Nanobody mutations against a polyhydroxyalkanoic acid synthase

The target was polyhydroxyalkanoic acid synthase from Rhodothermales.

Target sequence, possibly a single domain: MPDIDLTRPHTLGRDGARRAADAVAARLKDEYRIRSEWSGDQLRVRGAGVKGELAVGEHDVRVTASLGLLARPFRNQLHREIERELDRALSHPA

Starting nanobody, numbered sequentially along the chain: AVQLQASGGGFVQPGGSLRLSCAASGFTVRSYVTGWFRQAPGKEREFVSYIESGGDNTYYADSVKGRFTISRDNSKNTVYLQMNSLRAEDTATYYCAKLDLRKVLRNPERGGYWGQGTQVTVSS

Folding the sequences together gives this model.
């Protein structure tokens, strides 16, 4: 079971949602030095204390992540931050 | 200023017990994640245990599960580590730390504010 598992609907289409996922990944890279790489419609993310993916669909985006032991106490804080960034990106696509 | 003072270390025989204390100032242990780490000579610092802010959820490294217990006394602003069934490989300097999400995700080895350590030596 992933430590973080959230889904957000959108009306952007797949291309718009891919741009939103890129925006979230750029934020995570800037804030936490998390690296990202596309594999199909999945943007895989990896950092020193986390790994996960943003799975882009036509009508939603699903974020899953597994946290390293030192990061787990921050699960709820990180969940809220990811929600905020994803909601922002899906509301204001690039 | 944030300060953490670890104490309670000493010499103990294998199978023995020790209780470490971490007295905090400059922050409240109720509101922040506080954890225990250790470092043996010539080795990298490793995680031992932490207790979540705001709740009683606790986490342990596999090597200490079932033997060590972390706890918190909010009235004394202190976190404890009860160490039972001690083994030679538990010999290390033990540190307590206030953990910070940004630091933990960027560099887990340096993921918090650190106090002075206390030496635990387990020997026959």

All structures and binding effects described here were predicted by computation, and none was measured.

1. Computed Arg30→Ser in the binder against the starting design; the outcome was essentially flat for binding. Neither the arginine nor the serine at this CDR1 position made lasting contact with the target, which probably explains why losing a long, charged side chain mattered so little. The starting design remained the running best.

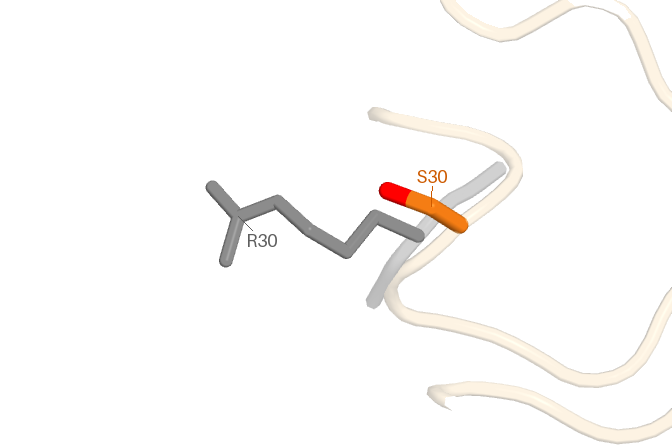
Arg30→Ser, with the old side chain gray and the new one orange; target residues, blue in close-ups, are too distant to appear here. Each close-up shows one of several predicted models, with close polar atoms joined by dashes; some don't hold up in repeat predictions, and the text doesn't count them.

2. Swapped into the running best, Leu105→Phe impaired predicted binding. This CDR3 leucine had nestled among target Tyr32, Gly49, Val50 and Leu78. The mutant could not be placed reliably on the target, so its contacts were unknown, but a rigid aromatic ring may have been too bulky for that hydrophobic site. Leucine stayed.

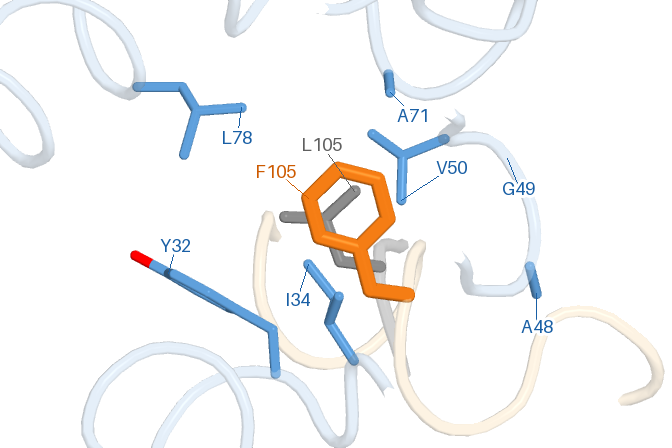
Leu105→Phe, with target residues including Tyr32, Gly49, Val50 and Leu78.

3. After Leu101→Asp, the predicted affinity for the target was lower. The leucine, also in CDR3, had rested against target Phe74 and Gln77, whereas the aspartate mutant gave no dependable bound structure. A short, charged side chain would be expected to cover a phenyl ring poorly and to pay a price for shedding water. The mutation was dropped.

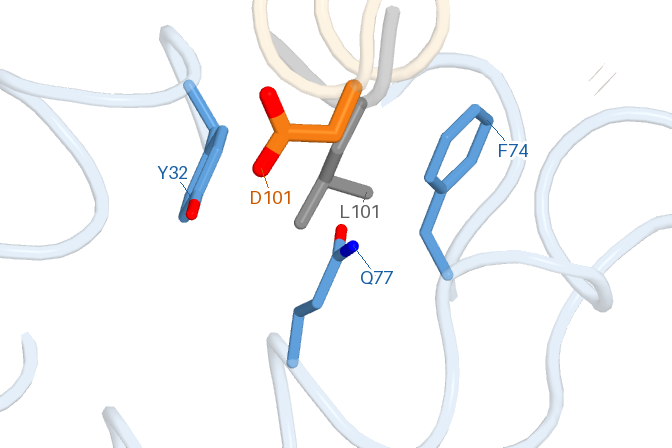
Leu101→Asp beside target Tyr32, Phe74 and Gln77.

4. The Lys103→Arg mutant was predicted to engage the target more strongly than the running best did. The exchange preserved a positive charge in CDR3, but neither side chain touched the target consistently, so direct contacts did not explain the gain. Arg103 was carried forward in the new running best.

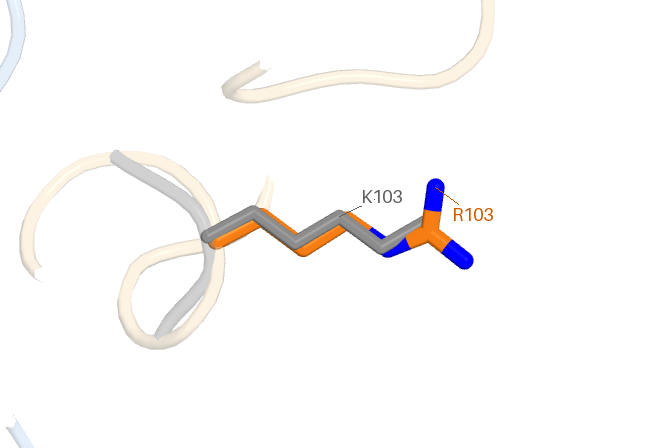
Lys103→Arg, with no target residue near enough to show.

5. On the matter of Arg106→His, modelled binding suffered. The CDR3 arginine had hydrogen-bonded to the backbone of target Asp30 and Glu31 and lain against Tyr32 and Arg33. Histidine retained only the contact with target Arg33, probably lacking the reach for those backbone bonds. A new contact between binder Val104 and target Phe74 did not make up the difference, and Arg106 stayed.

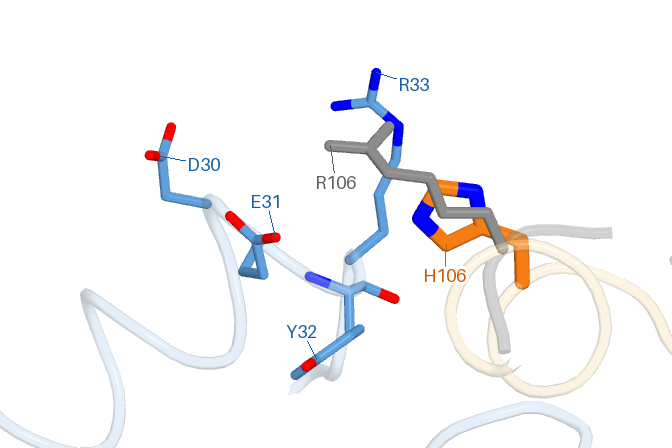
Arg106→His next to target Asp30, Glu31, Tyr32 and Arg33.

6. Computed Arg102→His against the running best; the outcome was negative for binding. This CDR3 arginine had leaned on target Tyr32. Histidine did too, and also touched target Glu31 and hydrogen-bonded to its backbone, while binder Leu101 lost contact with target Tyr32. The lost positive charge may have mattered, since Arg102 had formed a salt bridge with target Glu31 in the starting design, though not in the running best. Arginine was retained.

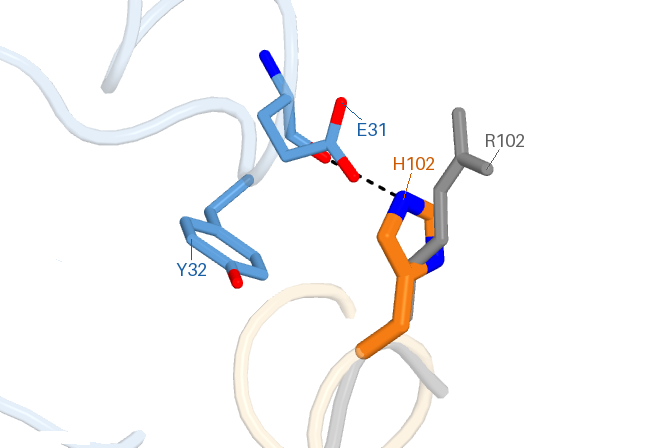
Arg102→His with target Glu31 and Tyr32.

7. Introduced into the running best, Arg106→Leu weakened predicted binding. Leucine still lay against target Tyr32 and Arg33, but its side chain could not hydrogen-bond to the backbone of target Asp30 and Glu31. Binder Leu101 also lost its contact with target Tyr32. Together with the histidine result, this suggested that arginine's hydrogen bonds outweighed any repulsion from the nearby target Arg33. The mutant was set aside.

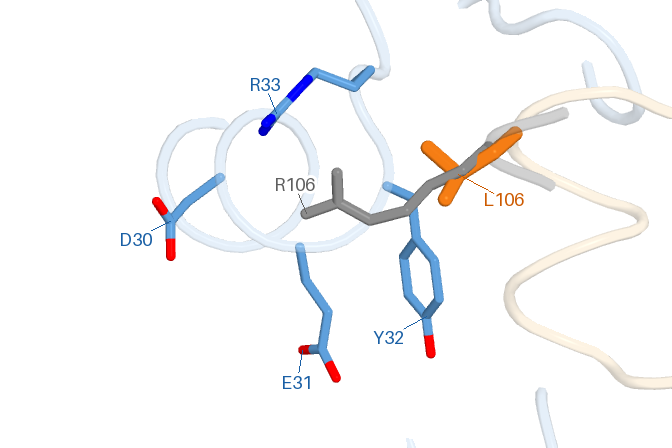
Arg106→Leu alongside target Asp30, Glu31, Tyr32 and Arg33.

8. After Asp100→Trp, the computed affinity was about the same. Aspartate at this CDR3 position only grazed target Phe74, and the much larger tryptophan did no more. The added aromatic surface apparently was not placed where it could be buried against the target. Asp100 was kept.

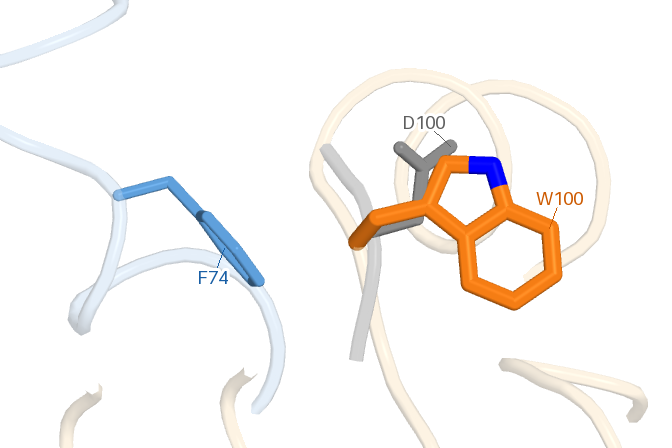
Asp100→Trp near target Phe74.

9. The Val104→Ile mutant was predicted to engage the target less strongly than the running best did. This CDR3 valine had sat against target Leu70 and Ala71; isoleucine preserved those contacts and also reached target Phe74. The contacts alone did not account for the decline, although the extra carbon may have crowded an already snug fit. Valine stayed.

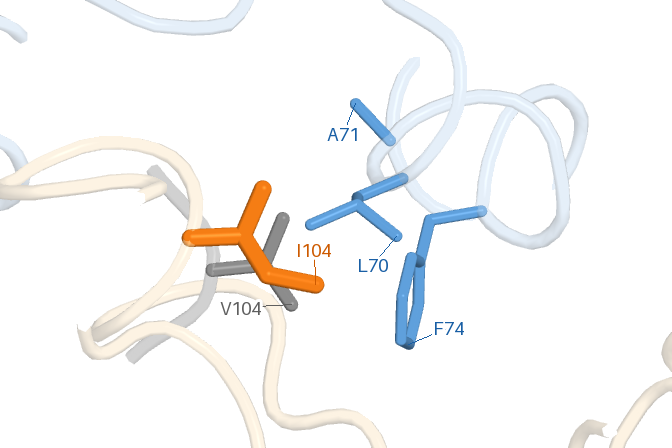
Val104→Ile with target Leu70, Ala71 and Phe74.

10. As for Tyr59→Trp, predicted binding was largely unaffected. The CDR2 tyrosine had touched target Pro73, and the broader tryptophan ring covered both Pro73 and its neighbour Arg72. Binder Glu52 meanwhile lost its contact with target Pro73, so gain and loss may have cancelled. The running best was unchanged.

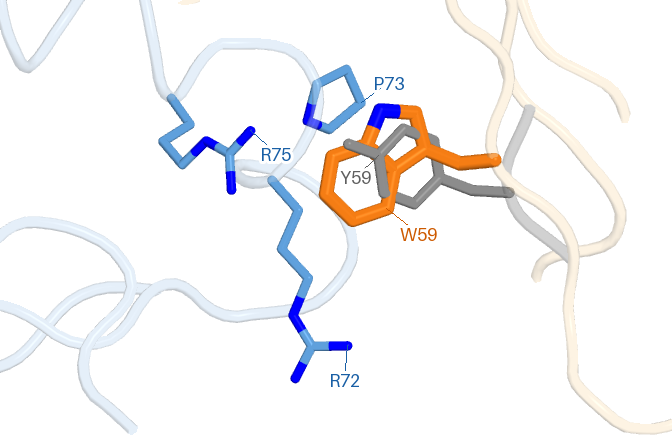
Tyr59→Trp beside target Arg72, Pro73 and Arg75.

11. Computed Leu101→Ile against the running best; the result was unfavorable for binding. Leucine had contacted target Tyr32, Phe74 and Gln77, and isoleucine traded Gln77 for Leu78. Elsewhere, binder Tyr50 parted from target Leu70, and binder Glu52 from target Pro73. The two isomers are similarly hydrophobic, so shape probably mattered here, with isoleucine's branch nearer the backbone fitting less well. Leucine was retained.

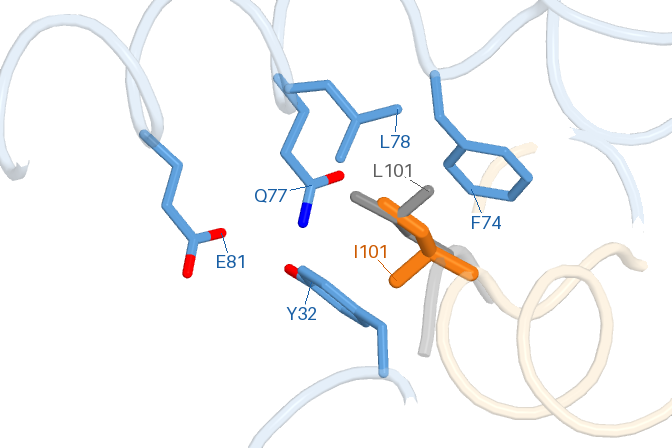
Leu101→Ile, with target residues including Tyr32, Phe74, Gln77 and Leu78.

12. Swapped into the running best, Asn57→Ser did not appreciably alter modelled binding. Neither small polar residue held a contact with the target from this CDR2 position. Binder Tyr50 lost its contact with target Leu70 at no evident cost, suggesting that this contact was dispensable. The mutation was not adopted.

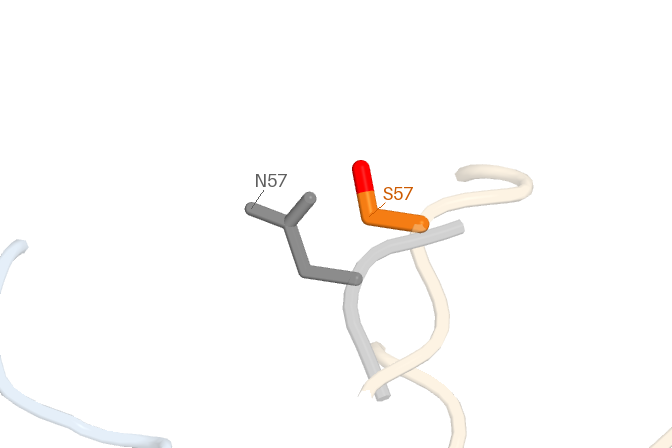
Asn57→Ser, with no target residue within drawing distance.

13. After Tyr59→Pro, the expected affinity was much the same. Tyrosine's contact with target Pro73 gave way to one between the new proline and target Leu69. With residues as different as tryptophan and proline both tolerated, binder position 59 seemed to touch the target without contributing much. Tyrosine stayed.

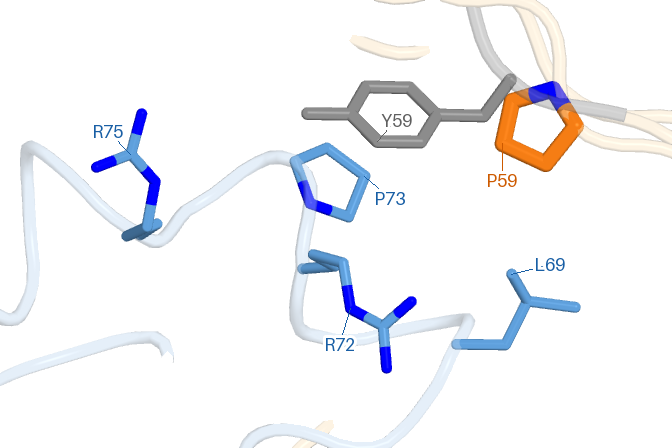
Tyr59→Pro with target Leu69, Arg72, Pro73 and Arg75.

14. The Leu99→Met mutant engaged the target more strongly, by prediction, than the running best did. From the start of CDR3, leucine had reached only target Phe74, whereas methionine touched both Phe74 and Leu70. Its longer, unbranched and more flexible side chain probably filled the space between those hydrophobic residues better. Met99 joined Arg103 in the running best.

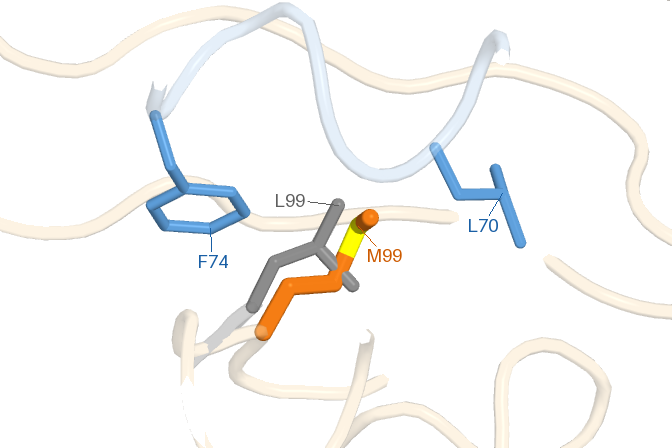
Leu99→Met next to target Leu70 and Phe74.

15. In the case of Leu105→Ser, predicted binding suffered badly. Leucine had been seated against target Tyr32 and Val50, and no trustworthy bound arrangement emerged for the serine mutant. A small polar side chain would probably leave that hydrophobic site unfilled. Given the earlier loss with phenylalanine, the site appeared to need a particular size as well as nonpolar character. Leu105 was kept.

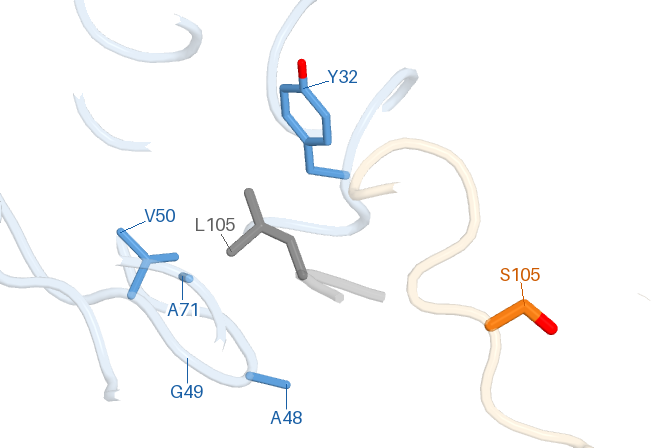
Leu105→Ser laid onto the earlier design's pose, with target Tyr32, Ala48, Gly49, Val50 and Ala71.

16. Computed Gly111→Pro against the running best; the outcome was strongly positive for binding. Neither residue at this late CDR3 position made persistent contact with the target, so contacts offered no explanation. Glycine allows the backbone great freedom and proline restricts it, so the mutation may have helped hold the loop in its binding shape. Pro111 was carried forward with Met99 and Arg103.

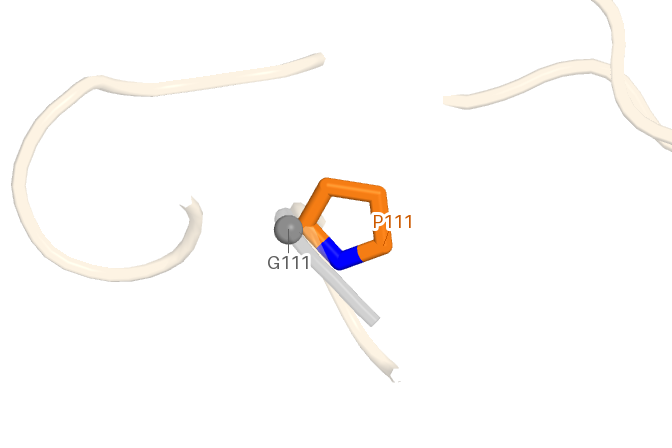
Gly111→Pro, with the target too far away to be drawn.

17. Placed in the running best, Leu105→Tyr severely impaired predicted binding. Tyrosine kept leucine's contacts with target Tyr32 and Val50 and added Ala48 and Ala71, but touching more residues did not mean fitting better. As with phenylalanine, the ring was probably too large, and its hydroxyl may have been costly to bury in nonpolar surroundings. The mutant was discarded.

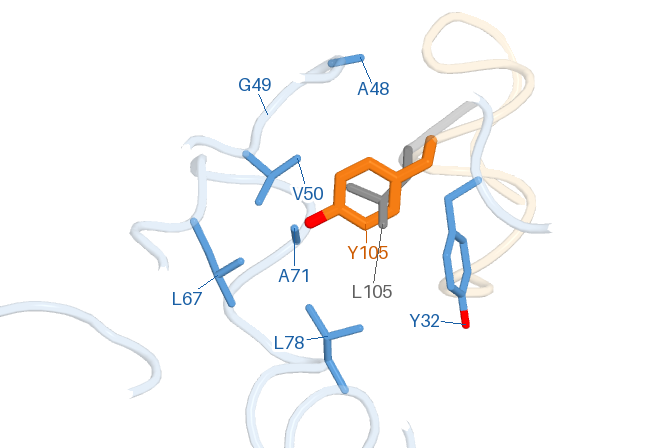
Leu105→Tyr, with target residues including Tyr32, Ala48, Val50 and Ala71.

18. After Gly55→Ser, the modelled affinity was about the same. This CDR2 position had no stable contact with the target before or after, and the loop apparently had room for a small side chain. Glycine remained.

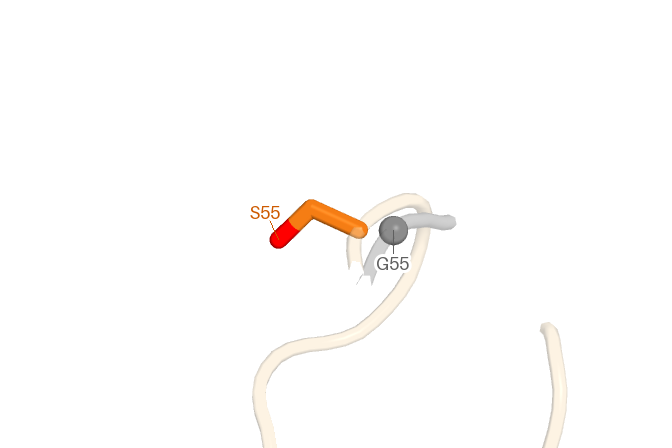
Gly55→Ser, with no target residue close enough to appear.

19. The Arg30→Ser mutant, now made on the updated running best, was predicted to engage the target about as strongly as that design did. Once again neither side chain kept contact with the target, and the CDR3 mutations seemed to have given this CDR1 position no new role. Arg30 stayed.

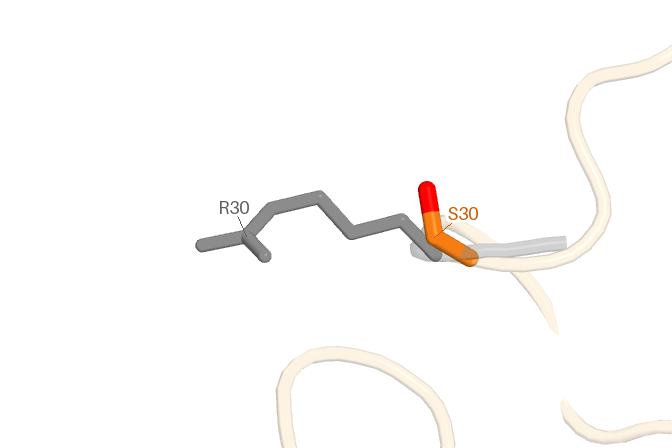
Arg30→Ser, with no target residue near enough to draw.

The best design overall carried Leu99→Met + Lys103→Arg + Gly111→Pro. It was predicted to bind far better than the starting design, and its interface was modelled with confidence.

Final sequence: AVQLQASGGGFVQPGGSLRLSCAASGFTVRSYVTGWFRQAPGKEREFVSYIESGGDNTYYADSVKGRFTISRDNSKNTVYLQMNSLRAEDTATYYCAKMDLRRVLRNPERPGYWGQGTQVTVSS

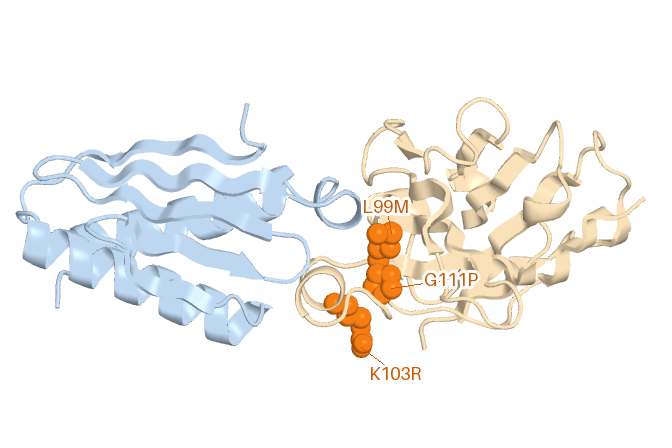
The whole final complex, with the target pale blue, the binder pale orange and the side chains of binder Met99, Arg103 and Pro111 as orange spheres.

Against this target, the predictions favor a CDR3 that presents closely fitted, nonaromatic hydrophobic side chains. Binder Leu105 against target Tyr32 and Val50 appeared the most demanding position. Leucine also suited binder position 101, against target Tyr32, Phe74, Gln77 and Leu78. Valine suited 104, against target Leu70 and Ala71, and methionine suited 99, spanning target Leu70 and Phe74. Binder Val33, Phe37, Phe47, Tyr50 and Glu52 together covered target Leu69, Leu70, Pro73 and Phe74, with Tyr50 hydrogen-bonded to the target's Leu69 backbone, although none of these was mutated.

At the polar edge, the predictions favor arginine at binder position 102, which formed a salt bridge with target Glu31 in the final model, and at 106, which reached the backbone of target Asp30 and Glu31. Away from direct contact, they favor binder Arg103 and especially Pro111, the latter possibly for stiffening the loop.

The binder substitutions they disfavor are phenylalanine, tyrosine or serine at 105, aspartate or isoleucine at 101, isoleucine at 104, histidine at 102, and histidine or leucine at 106. The mutations tried at binder positions 30, 55, 57, 59 and 100 made little predicted difference.